A ridge of positive charge beside a patch of nonpolar surface poses two chemical problems at once, since a binder has to accommodate long, mobile arginine and lysine side chains while fitting closely against the helices next to them. The site studied here, on the bacterial small ribosomal subunit protein uS3, was of this kind, and the binder was an antibody Fv. All structures and binding effects described below came from computational models, and none was measured in an experiment.

Target sequence: MGQKVNPIGFRVGISRDWSSRWFAGKKDYADFALEDLEIRKILKKKFELAGIKSVDIERSLNEITIIVKVSKPGMVIGKGGLLAEEAKDLLKKATKSKVSLNVEEVKVPEIEAQLVADYICRQLKRRLPYRRVASAAATSAMDRGAKGVRIRLAGLLSGGNSIARTEIVYKGSVPAQTLRADIDYARVHCLMLYGMIGVKVWIYKGELEI

Starting antibody: VH: QVQLQESGPGLVAPSQSLSITCTVSGFSLTGALMNWVRQPPGKGLEWLGMIFTARDTYYNSALKSRLSISKDNSKSQVFLKMNSLHTDDTARYYCARDFYPPMDYWGQGTTLTVSS VL: DIVLTQSPASLSASVGETVTITCRASGNIGKTLAWYQQKQGKSPQLLVYSADYLADGVPSRFSGSGSGTQYSLKINSLQPEDFGSYYCQHEDDGSDTFGGGTKLEIK

A model of the two together, with the target as the first chain:
Amino acid sequence: MGQKVNPIGFRVGISRDWSSRWFAGKKDYADFALEDLEIRKILKKKFELAGIKSVDIERSLNEITIIVKVSKPGMVIGKGGLLAEEAKDLLKKATKSKVSLNVEEVKVPEIEAQLVADYICRQLKRRLPYRRVASAAATSAMDRGAKGVRIRLAGLLSGGNSIARTEIVYKGSVPAQTLRADIDYARVHCLMLYGMIGVKVWIYKGELEI
Amino acid sequence: QVQLQESGPGLVAPSQSLSITCTVSGFSLTGALMNWVRQPPGKGLEWLGMIFTARDTYYNSALKSRLSISKDNSKSQVFLKMNSLHTDDTARYYCARDFYPPMDYWGQGTTLTVSS
Amino acid sequence: DIVLTQSPASLSASVGETVTITCRASGNIGKTLAWYQQKQGKSPQLLVYSADYLADGVPSRFSGSGSGTQYSLKINSLQPEDFGSYYCQHEDDGSDTFGGGTKLEIK
Repeated sequence: MGQKVNPIGFRVGISRDWSSRWFAGKKDYADFALEDLEIRKILKKKFELAGIKSVDIERSLNEITIIVKVSKPGMVIGKGGLLAEEAKDLLKKATKSKVSLNVEEVKVPEIEAQLVADYICRQLKRRLPYRRVASAAATSAMDRGAKGVRIRLAGLLSGGNSIARTEIVYKGSVPAQTLRADIDYARVHCLMLYGMIGVKVWIYKGELEI
Repeated sequence: QVQLQESGPGLVAPSQSLSITCTVSGFSLTGALMNWVRQPPGKGLEWLGMIFTARDTYYNSALKSRLSISKDNSKSQVFLKMNSLHTDDTARYYCARDFYPPMDYWGQGTTLTVSS
Repeated sequence: DIVLTQSPASLSASVGETVTITCRASGNIGKTLAWYQQKQGKSPQLLVYSADYLADGVPSRFSGSGSGTQYSLKINSLQPEDFGSYYCQHEDDGSDTFGGGTKLEIK
């Protein structure tokens, strides 16, 4: 289990540009927080195949603006915008607010921790060798501009007749605790036929400008 | 943007060898799984093989003795070689990528005619 | 090796109809099955992977289902652009195979 600092949890409190942004008094805070959770739940379920990196929610007086960053924007927009309109209708019903849904393309999926973790999981399900899967993903991230990569796999990595183990692959270095480091982190629970494999990915993208 | 383009000889005599190159761009070939698929005229798709790394290369069991798949990550190229060609090997040959999210990008294919 | 049997081999339908194409595997493949569409003279395009996950840009009128040895592709409210050939494929690292295909023609 990771005793190390969770880079996403550490950084979310400082850099919030991909999360929720709104102002509320005490009375409305709990309602907005619960509503944000429901919005993310609806979008994750409806668009789980689109490769969601993040869902950013901004609120103004009478309007909710939602920015969905995905690797496959066509899966969210659909032909003639039909899928996006379906999603807006679902969100309008759930929030009883005017909803604006913006879809942004993730241009370099190889350096996005969530997408890399999801890809590793799929390759493990295809029974490709876990060391080579992790190493190739780390190398691809470095090829596409990452400054450091760390990938941790834990579980029955060699199948159901094996012993649980941990495998760590890294390229470059990943600073652990610095406010200037742009570290993208993700964790995926990869459900295999014979059990669960934990996949953790850290991608160092460089220093943030303050 | 992801692009795949096959290039090959077009026409080859029986008993000779085929070499087809798939040139890719817009993604890292190192982390991608690449497939080769063929389609004889008027017939269905036939999977030939796939490559992830040099040590993770898999072939259609019926064709395995005649196939070799390799890649050069630095040149962004995947190679298909097939020996001892028959007229039955006449087909359109495709390369196809599998990457995350699982997305299937196919080249436009290149036609091979095996004729004496 | 796993053998995939697709049915029907051909199918005629009108715009607006709903059709279902089936794929039977010779053994349990644990949802490692994909569906492809190929229009005349074009490269195949992925529709569905892992039995029931839609690929990028695929309209919601397409759906995949199944488990074990029995799998289906359903197309609701056919559109003119849906006519062409459909193939199932087993997604294993050592036995990837295609079904024989289903040609969907306009009535």

Residues are numbered sequentially along each chain, without an antibody numbering scheme. In the starting model, heavy-chain Asp98 and light-chain Glu91, Asp92 and Asp96 formed salt bridges with the target's Arg122, Arg126 and Arg127, while heavy-chain Asp56 paired with its Arg132. Heavy-chain Phe52, Phe99 and Tyr100 covered less polar surface. Each trial was built on the current lead, the best design up to that point, and compared with it.

The first trial changed heavy-chain glycine 31 to aspartate, proline 101 to glycine and methionine 103 to glycine, and computed binding fell sharply. The backbone of Gly31 had hydrogen-bonded to target Tyr119 and Ser140, and Pro101 had rested against target Lys72; Met103 had no stable contact. The variant could not be placed reliably. Crowding at position 31 or a floppier third heavy-chain loop could have been responsible.

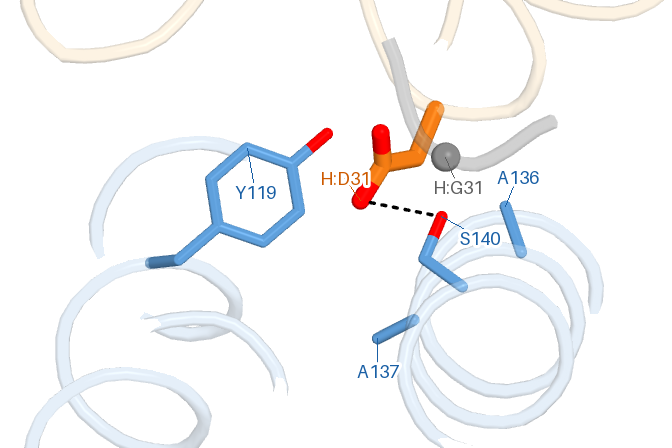
Heavy-chain glycine 31 to aspartate near target Tyr119, Ala136 and Ser140, with the old side chain gray, the new one orange and target residues blue. Dashes in these pictures mark polar contacts in a single prediction; only those that persist from model to model count as bonds in the text.

Trial 2 changed light-chain aspartate 93 to glutamate, which was predicted to boost binding. The aspartate had only grazed target Arg126 and Arg127, whereas the glutamate lay against Arg127 and formed a salt bridge with it. One extra methylene group apparently brought the same charge within reach. This variant became the current lead.

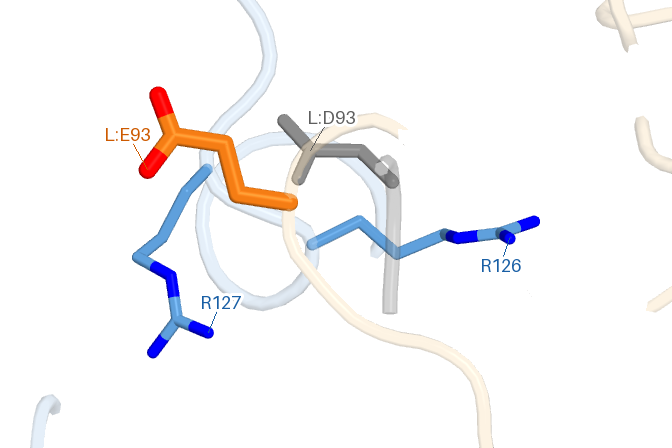
Light-chain aspartate 93 to glutamate, with target Arg126 and Arg127.

With heavy-chain glycine 31 to proline, in trial 3, the modelled interaction got weaker. Proline touched target Ala136 but gave up the backbone hydrogen bonds to Tyr119 and Ser140, and neighboring heavy-chain Ser28 and Thr30 also lost packing. Proline has no amide hydrogen and restricts the backbone, which may have kept the loop from settling against the helix.

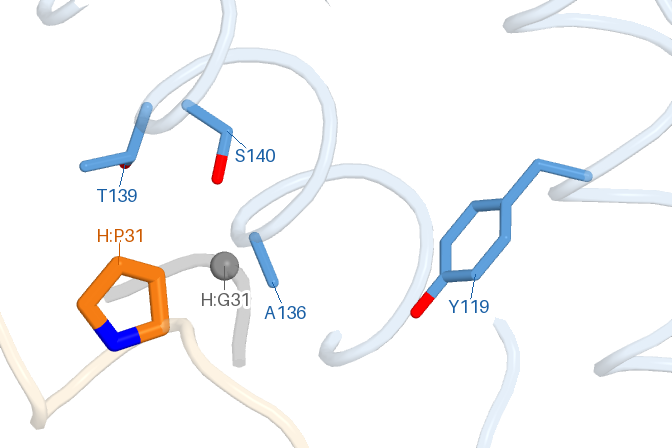
Heavy-chain glycine 31 to proline, with target Tyr119, Ala136, Thr139 and Ser140.

Trial 4 combined heavy-chain glycine 31 to phenylalanine and arginine 55 to leucine with light-chain tyrosine 49 to serine. Computed binding went down steeply, and no dependable pose emerged. Removing Arg55 might have relieved repulsion from target Arg132, but the trial also put a large ring where glycine had approached the target closely and removed the ring that had touched target Leu49. These effects could not be separated.

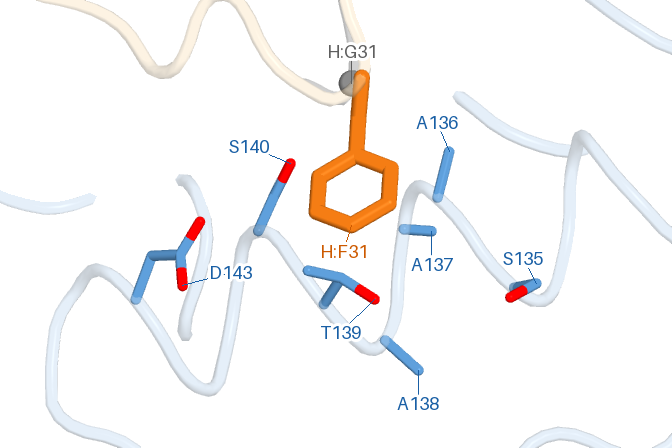
Heavy-chain glycine 31 to phenylalanine, laid onto the earlier pose beside target Ala136, Thr139, Ser140 and Asp143.

In trial 5, heavy-chain serine 28 to aspartate, proline 102 to glycine and tyrosine 105 to glutamate were together predicted to diminish binding. Ser28 had hydrogen-bonded to target Glu110 and Ser140; aspartate lost those bonds and sat near the like charge of target Asp143. Gly102 kept little of proline's contact with Arg122, and Glu105 lost tyrosine's contact with Lys72. Any of these could have contributed.

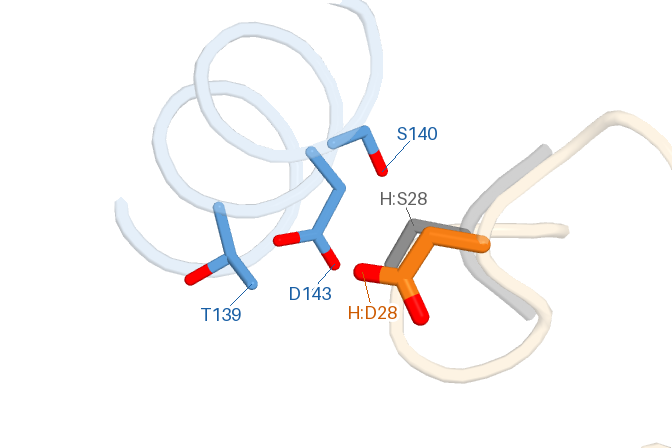
Heavy-chain serine 28 to aspartate, with target Thr139, Ser140 and Asp143.

Trial 6 changed heavy-chain phenylalanine 99 to proline, and the modelled interaction became much weaker. The phenyl ring had lain against target Glu110 and Tyr119, and the variant had no trustworthy pose. Proline probably both removed that packing and distorted the loop.

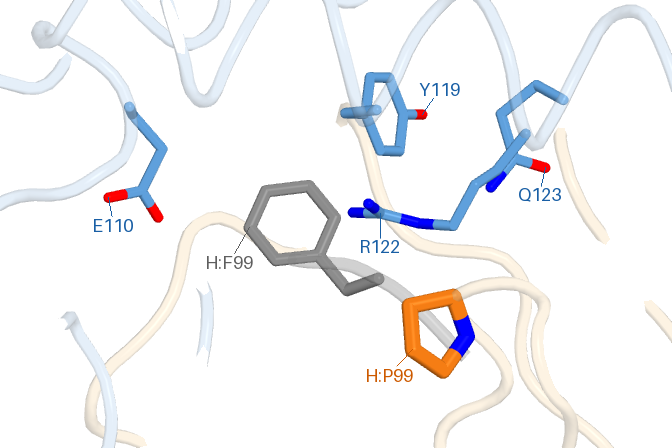
Heavy-chain phenylalanine 99 to proline, with target Glu110, Tyr119, Arg122 and Gln123.

Trial 7 brought together heavy-chain aspartate 98 to glutamate, heavy-chain tyrosine 100 to isoleucine and light-chain glycine 30 to isoleucine. Computed binding went up. Glu98 kept the salt bridges to target Arg122 and Arg126, added packing against Arg126 and made a backbone hydrogen bond to Tyr119. Ile100 covered target Leu115 and Tyr119 as tyrosine had, while Ile30 made no lasting contact. The antibody shifted, giving heavy-chain Gly31 a further hydrogen bond to target Gln123 and taking light-chain Asp56 away from target Met75. The longer acid may have helped, though no replacement was isolated. All three were carried forward.

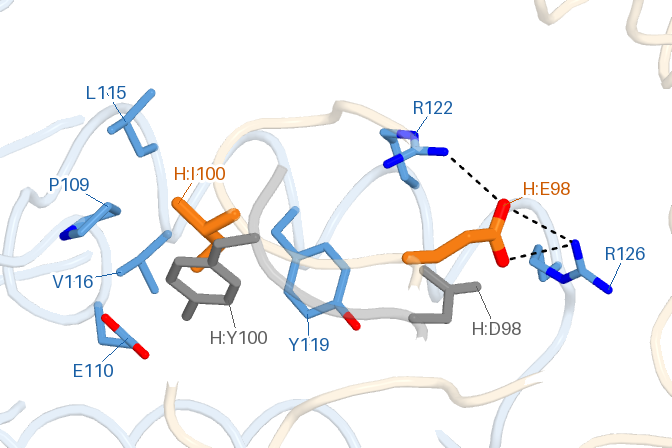
Heavy-chain tyrosine 100 to isoleucine and aspartate 98 to glutamate, with target Leu115, Tyr119, Arg122 and Arg126.

Heavy-chain glycine 31 to histidine, in trial 8, was predicted to diminish binding. Histidine touched target Ala136 but lost the backbone bonds to Tyr119, Gln123 and Ser140. As the pose moved, heavy-chain Ser28 lost its hydrogen bonds too, and new packing around target Gln123 and Leu128 apparently did not compensate.

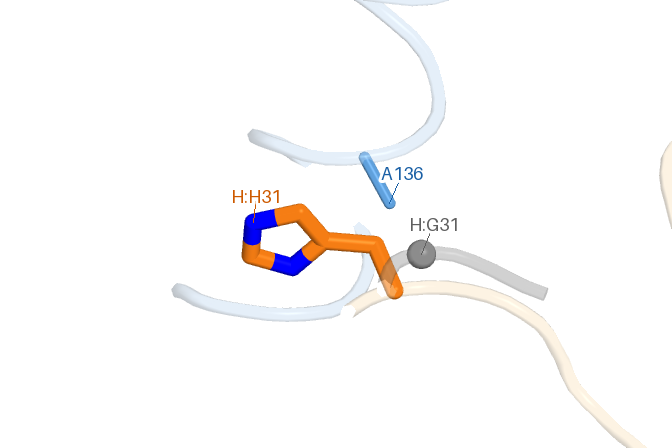
Heavy-chain glycine 31 to histidine, with target Ala136.

Trial 9 changed heavy-chain proline 101 to tyrosine, and computed binding dropped. Proline had no stable contact in the current lead, while tyrosine reached target Pro109. The antibody moved, however, and heavy-chain Gly31 lost its bonds to Gln123 and Ser140. A local gain seemed to have been outweighed by losses in another loop.

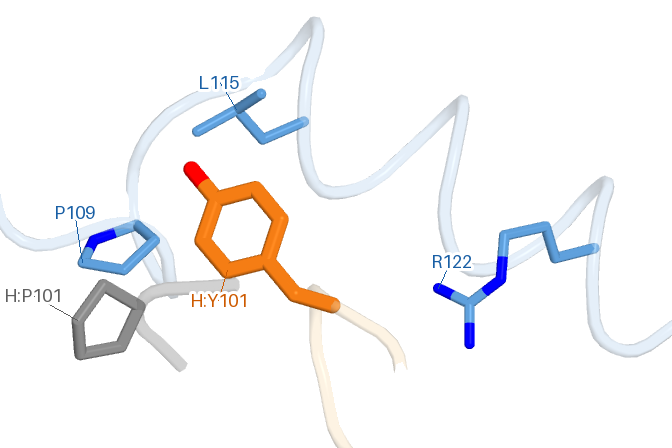
Heavy-chain proline 101 to tyrosine, with target Pro109, Leu115 and Arg122.

Trial 10 combined heavy-chain glycine 31 to histidine, alanine 32 to valine and proline 101 to tyrosine, and the modelled interaction got stronger. His31 now lay against target Ala136 and Thr139, and Tyr101 against Pro109 and Leu115. Val32 made no stable contact, where alanine had brushed Tyr119. The hydrogen bonds of heavy-chain positions 28 and 31 were again lost, but in the shifted pose heavy-chain Phe99 reached target Ser140, heavy-chain Ile100 reached Glu110 and light-chain Thr32 reached Lys125.

Two replacements that were unfavorable alone thus belonged to a favorable set, which became the current lead. They may have suited the same new pose, or Val32 may have reshaped its loop; the trial could not distinguish these explanations.

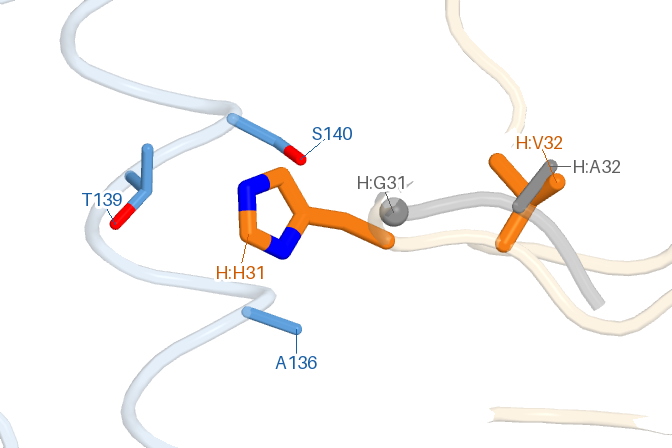
Heavy-chain glycine 31 to histidine and alanine 32 to valine, with target Ala136, Thr139 and Ser140.

Trial 11 returned heavy-chain isoleucine 100 to tyrosine, and computed binding went down. Both side chains touched target Pro109, Glu110, Leu115, Val116 and Tyr119, and both residues made a backbone hydrogen bond to Arg122. The contacts therefore did not explain the result, although the pose moved and the smaller isoleucine may have fitted more easily.

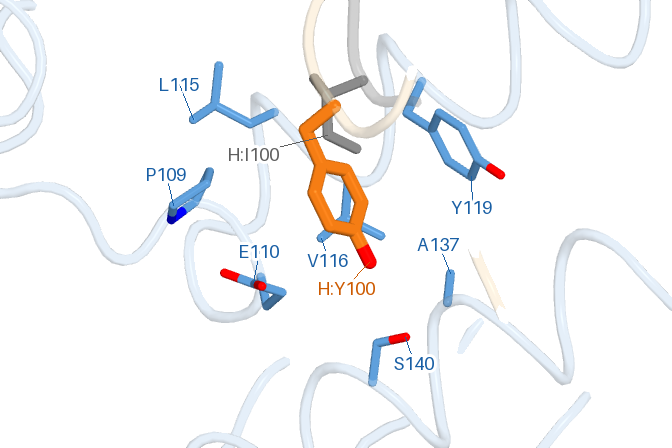
Heavy-chain isoleucine 100 to tyrosine, with target Pro109, Glu110, Leu115, Val116 and Tyr119.

Light-chain aspartate 92 to tyrosine, in trial 12, was predicted to boost binding. By then the aspartate had lost its original salt bridge and only skimmed target Arg126. Tyrosine was itself just in reach of Lys125 and Leu193, but the pose adjusted and light-chain Ile30 came to rest against Lys125. The benefit was therefore probably indirect. Tyr92 was kept.

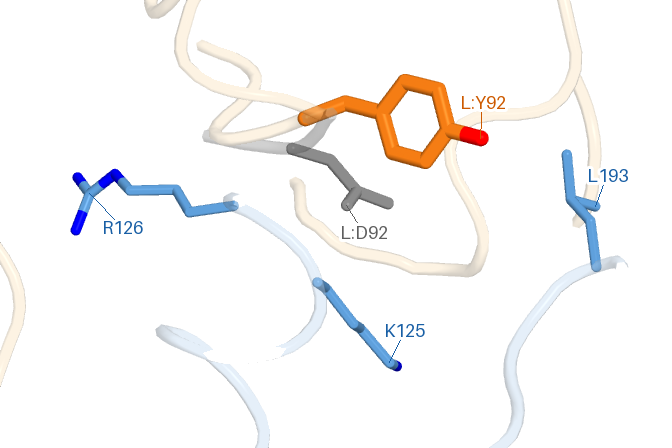
Light-chain aspartate 92 to tyrosine, with target Lys125, Arg126 and Leu193.

Trial 13 changed heavy-chain histidine 31 to arginine, light-chain glutamate 91 to serine and light-chain glutamate 93 to glycine, leaving computed binding essentially unchanged. Arg31 kept histidine's contacts and added packing on target Ser140 and a salt bridge to Asp143. Ser91 lost the salt bridges to Arg122 and Arg126, while Gly93 retained a backbone bond to Lys125 but no longer lay against Arg127. Gains and losses may have cancelled, and the current lead stayed in place.

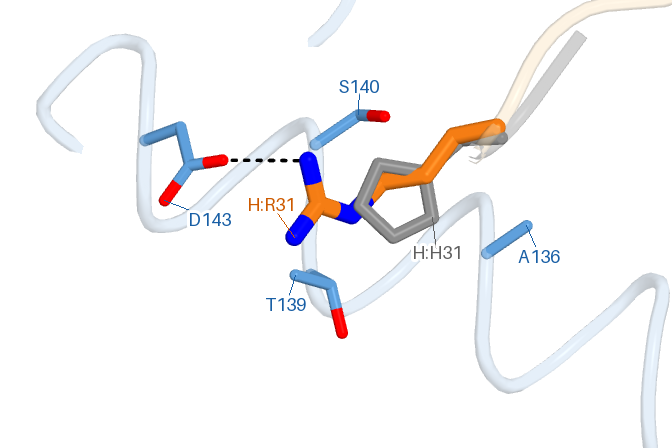
Heavy-chain histidine 31 to arginine, with target Ala136, Thr139, Ser140 and Asp143.

In trial 14, heavy-chain isoleucine 100 to tyrosine accompanied light-chain threonine 32 to glutamine and glutamate 91 to methionine. The modelled interaction weakened greatly. Tyr100 lost contact with target Glu110, Val116 and Tyr119, and its heavy-chain neighbors Phe99 and Tyr101 also lost packing. Gln32 gained a hydrogen bond to the backbone of target Arg122, but Met91 could not form glutamate's salt bridges. Poorer packing and lost charge pairing plausibly added up.

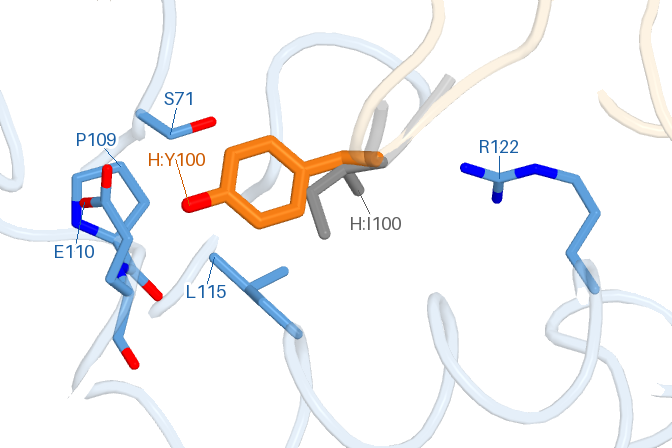
Heavy-chain isoleucine 100 to tyrosine, with target Pro109, Glu110, Leu115 and Arg122.

The best design overall came from trial 12. It carried heavy-chain His31, Val32, Glu98, Ile100 and Tyr101 and light-chain Ile30, Tyr92 and Glu93. Its interface was modelled with confidence, and it was predicted to bind far more strongly than the starting antibody.

Final antibody: VH: QVQLQESGPGLVAPSQSLSITCTVSGFSLTHVLMNWVRQPPGKGLEWLGMIFTARDTYYNSALKSRLSISKDNSKSQVFLKMNSLHTDDTARYYCAREFIYPMDYWGQGTTLTVSS VL: DIVLTQSPASLSASVGETVTITCRASGNIIKTLAWYQQKQGKSPQLLVYSADYLADGVPSRFSGSGSGTQYSLKINSLQPEDFGSYYCQHEYEGSDTFGGGTKLEIK

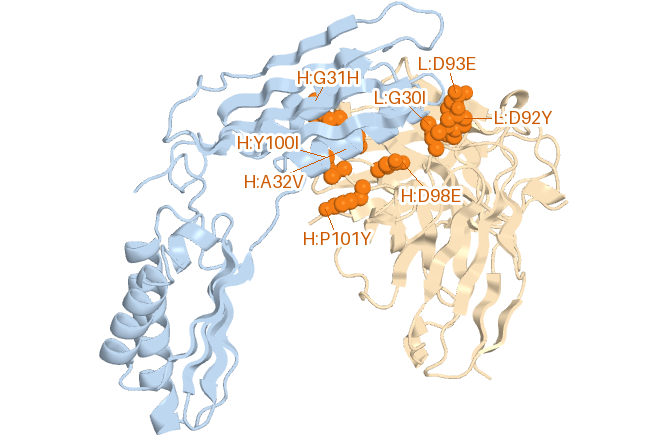
The whole final complex, with the target pale blue, the antibody pale orange and side chains that differ from the start as orange spheres.

For this target, the predictions favored acids placed to reach the arginines: heavy-chain Glu98 and light-chain Glu91 and Asp96 around Arg122 and Arg126, heavy-chain Asp56 at Arg132, and glutamate over aspartate at light-chain position 93, beside Arg127. An acid without a partner, as at light-chain position 92, was dispensable. Across the target's Pro109, Leu115, Val116 and Tyr119, they favored close packing by heavy-chain Phe99, Ile100 and Tyr101, with isoleucine preferred to tyrosine at position 100. Heavy-chain Phe52 covered target Leu128, Val133 and Ala136, and light-chain Ile30 covered Lys125 and Leu193.

The predictions argued against proline at heavy-chain positions 31 and 99 and, less certainly, against an acid near target Asp143 or removing light-chain Glu91 without a compensating gain. Larger side chains at heavy-chain positions 31 and 101 were favored only in combination, alongside Val32, so each needed to be judged together with the pose it produced.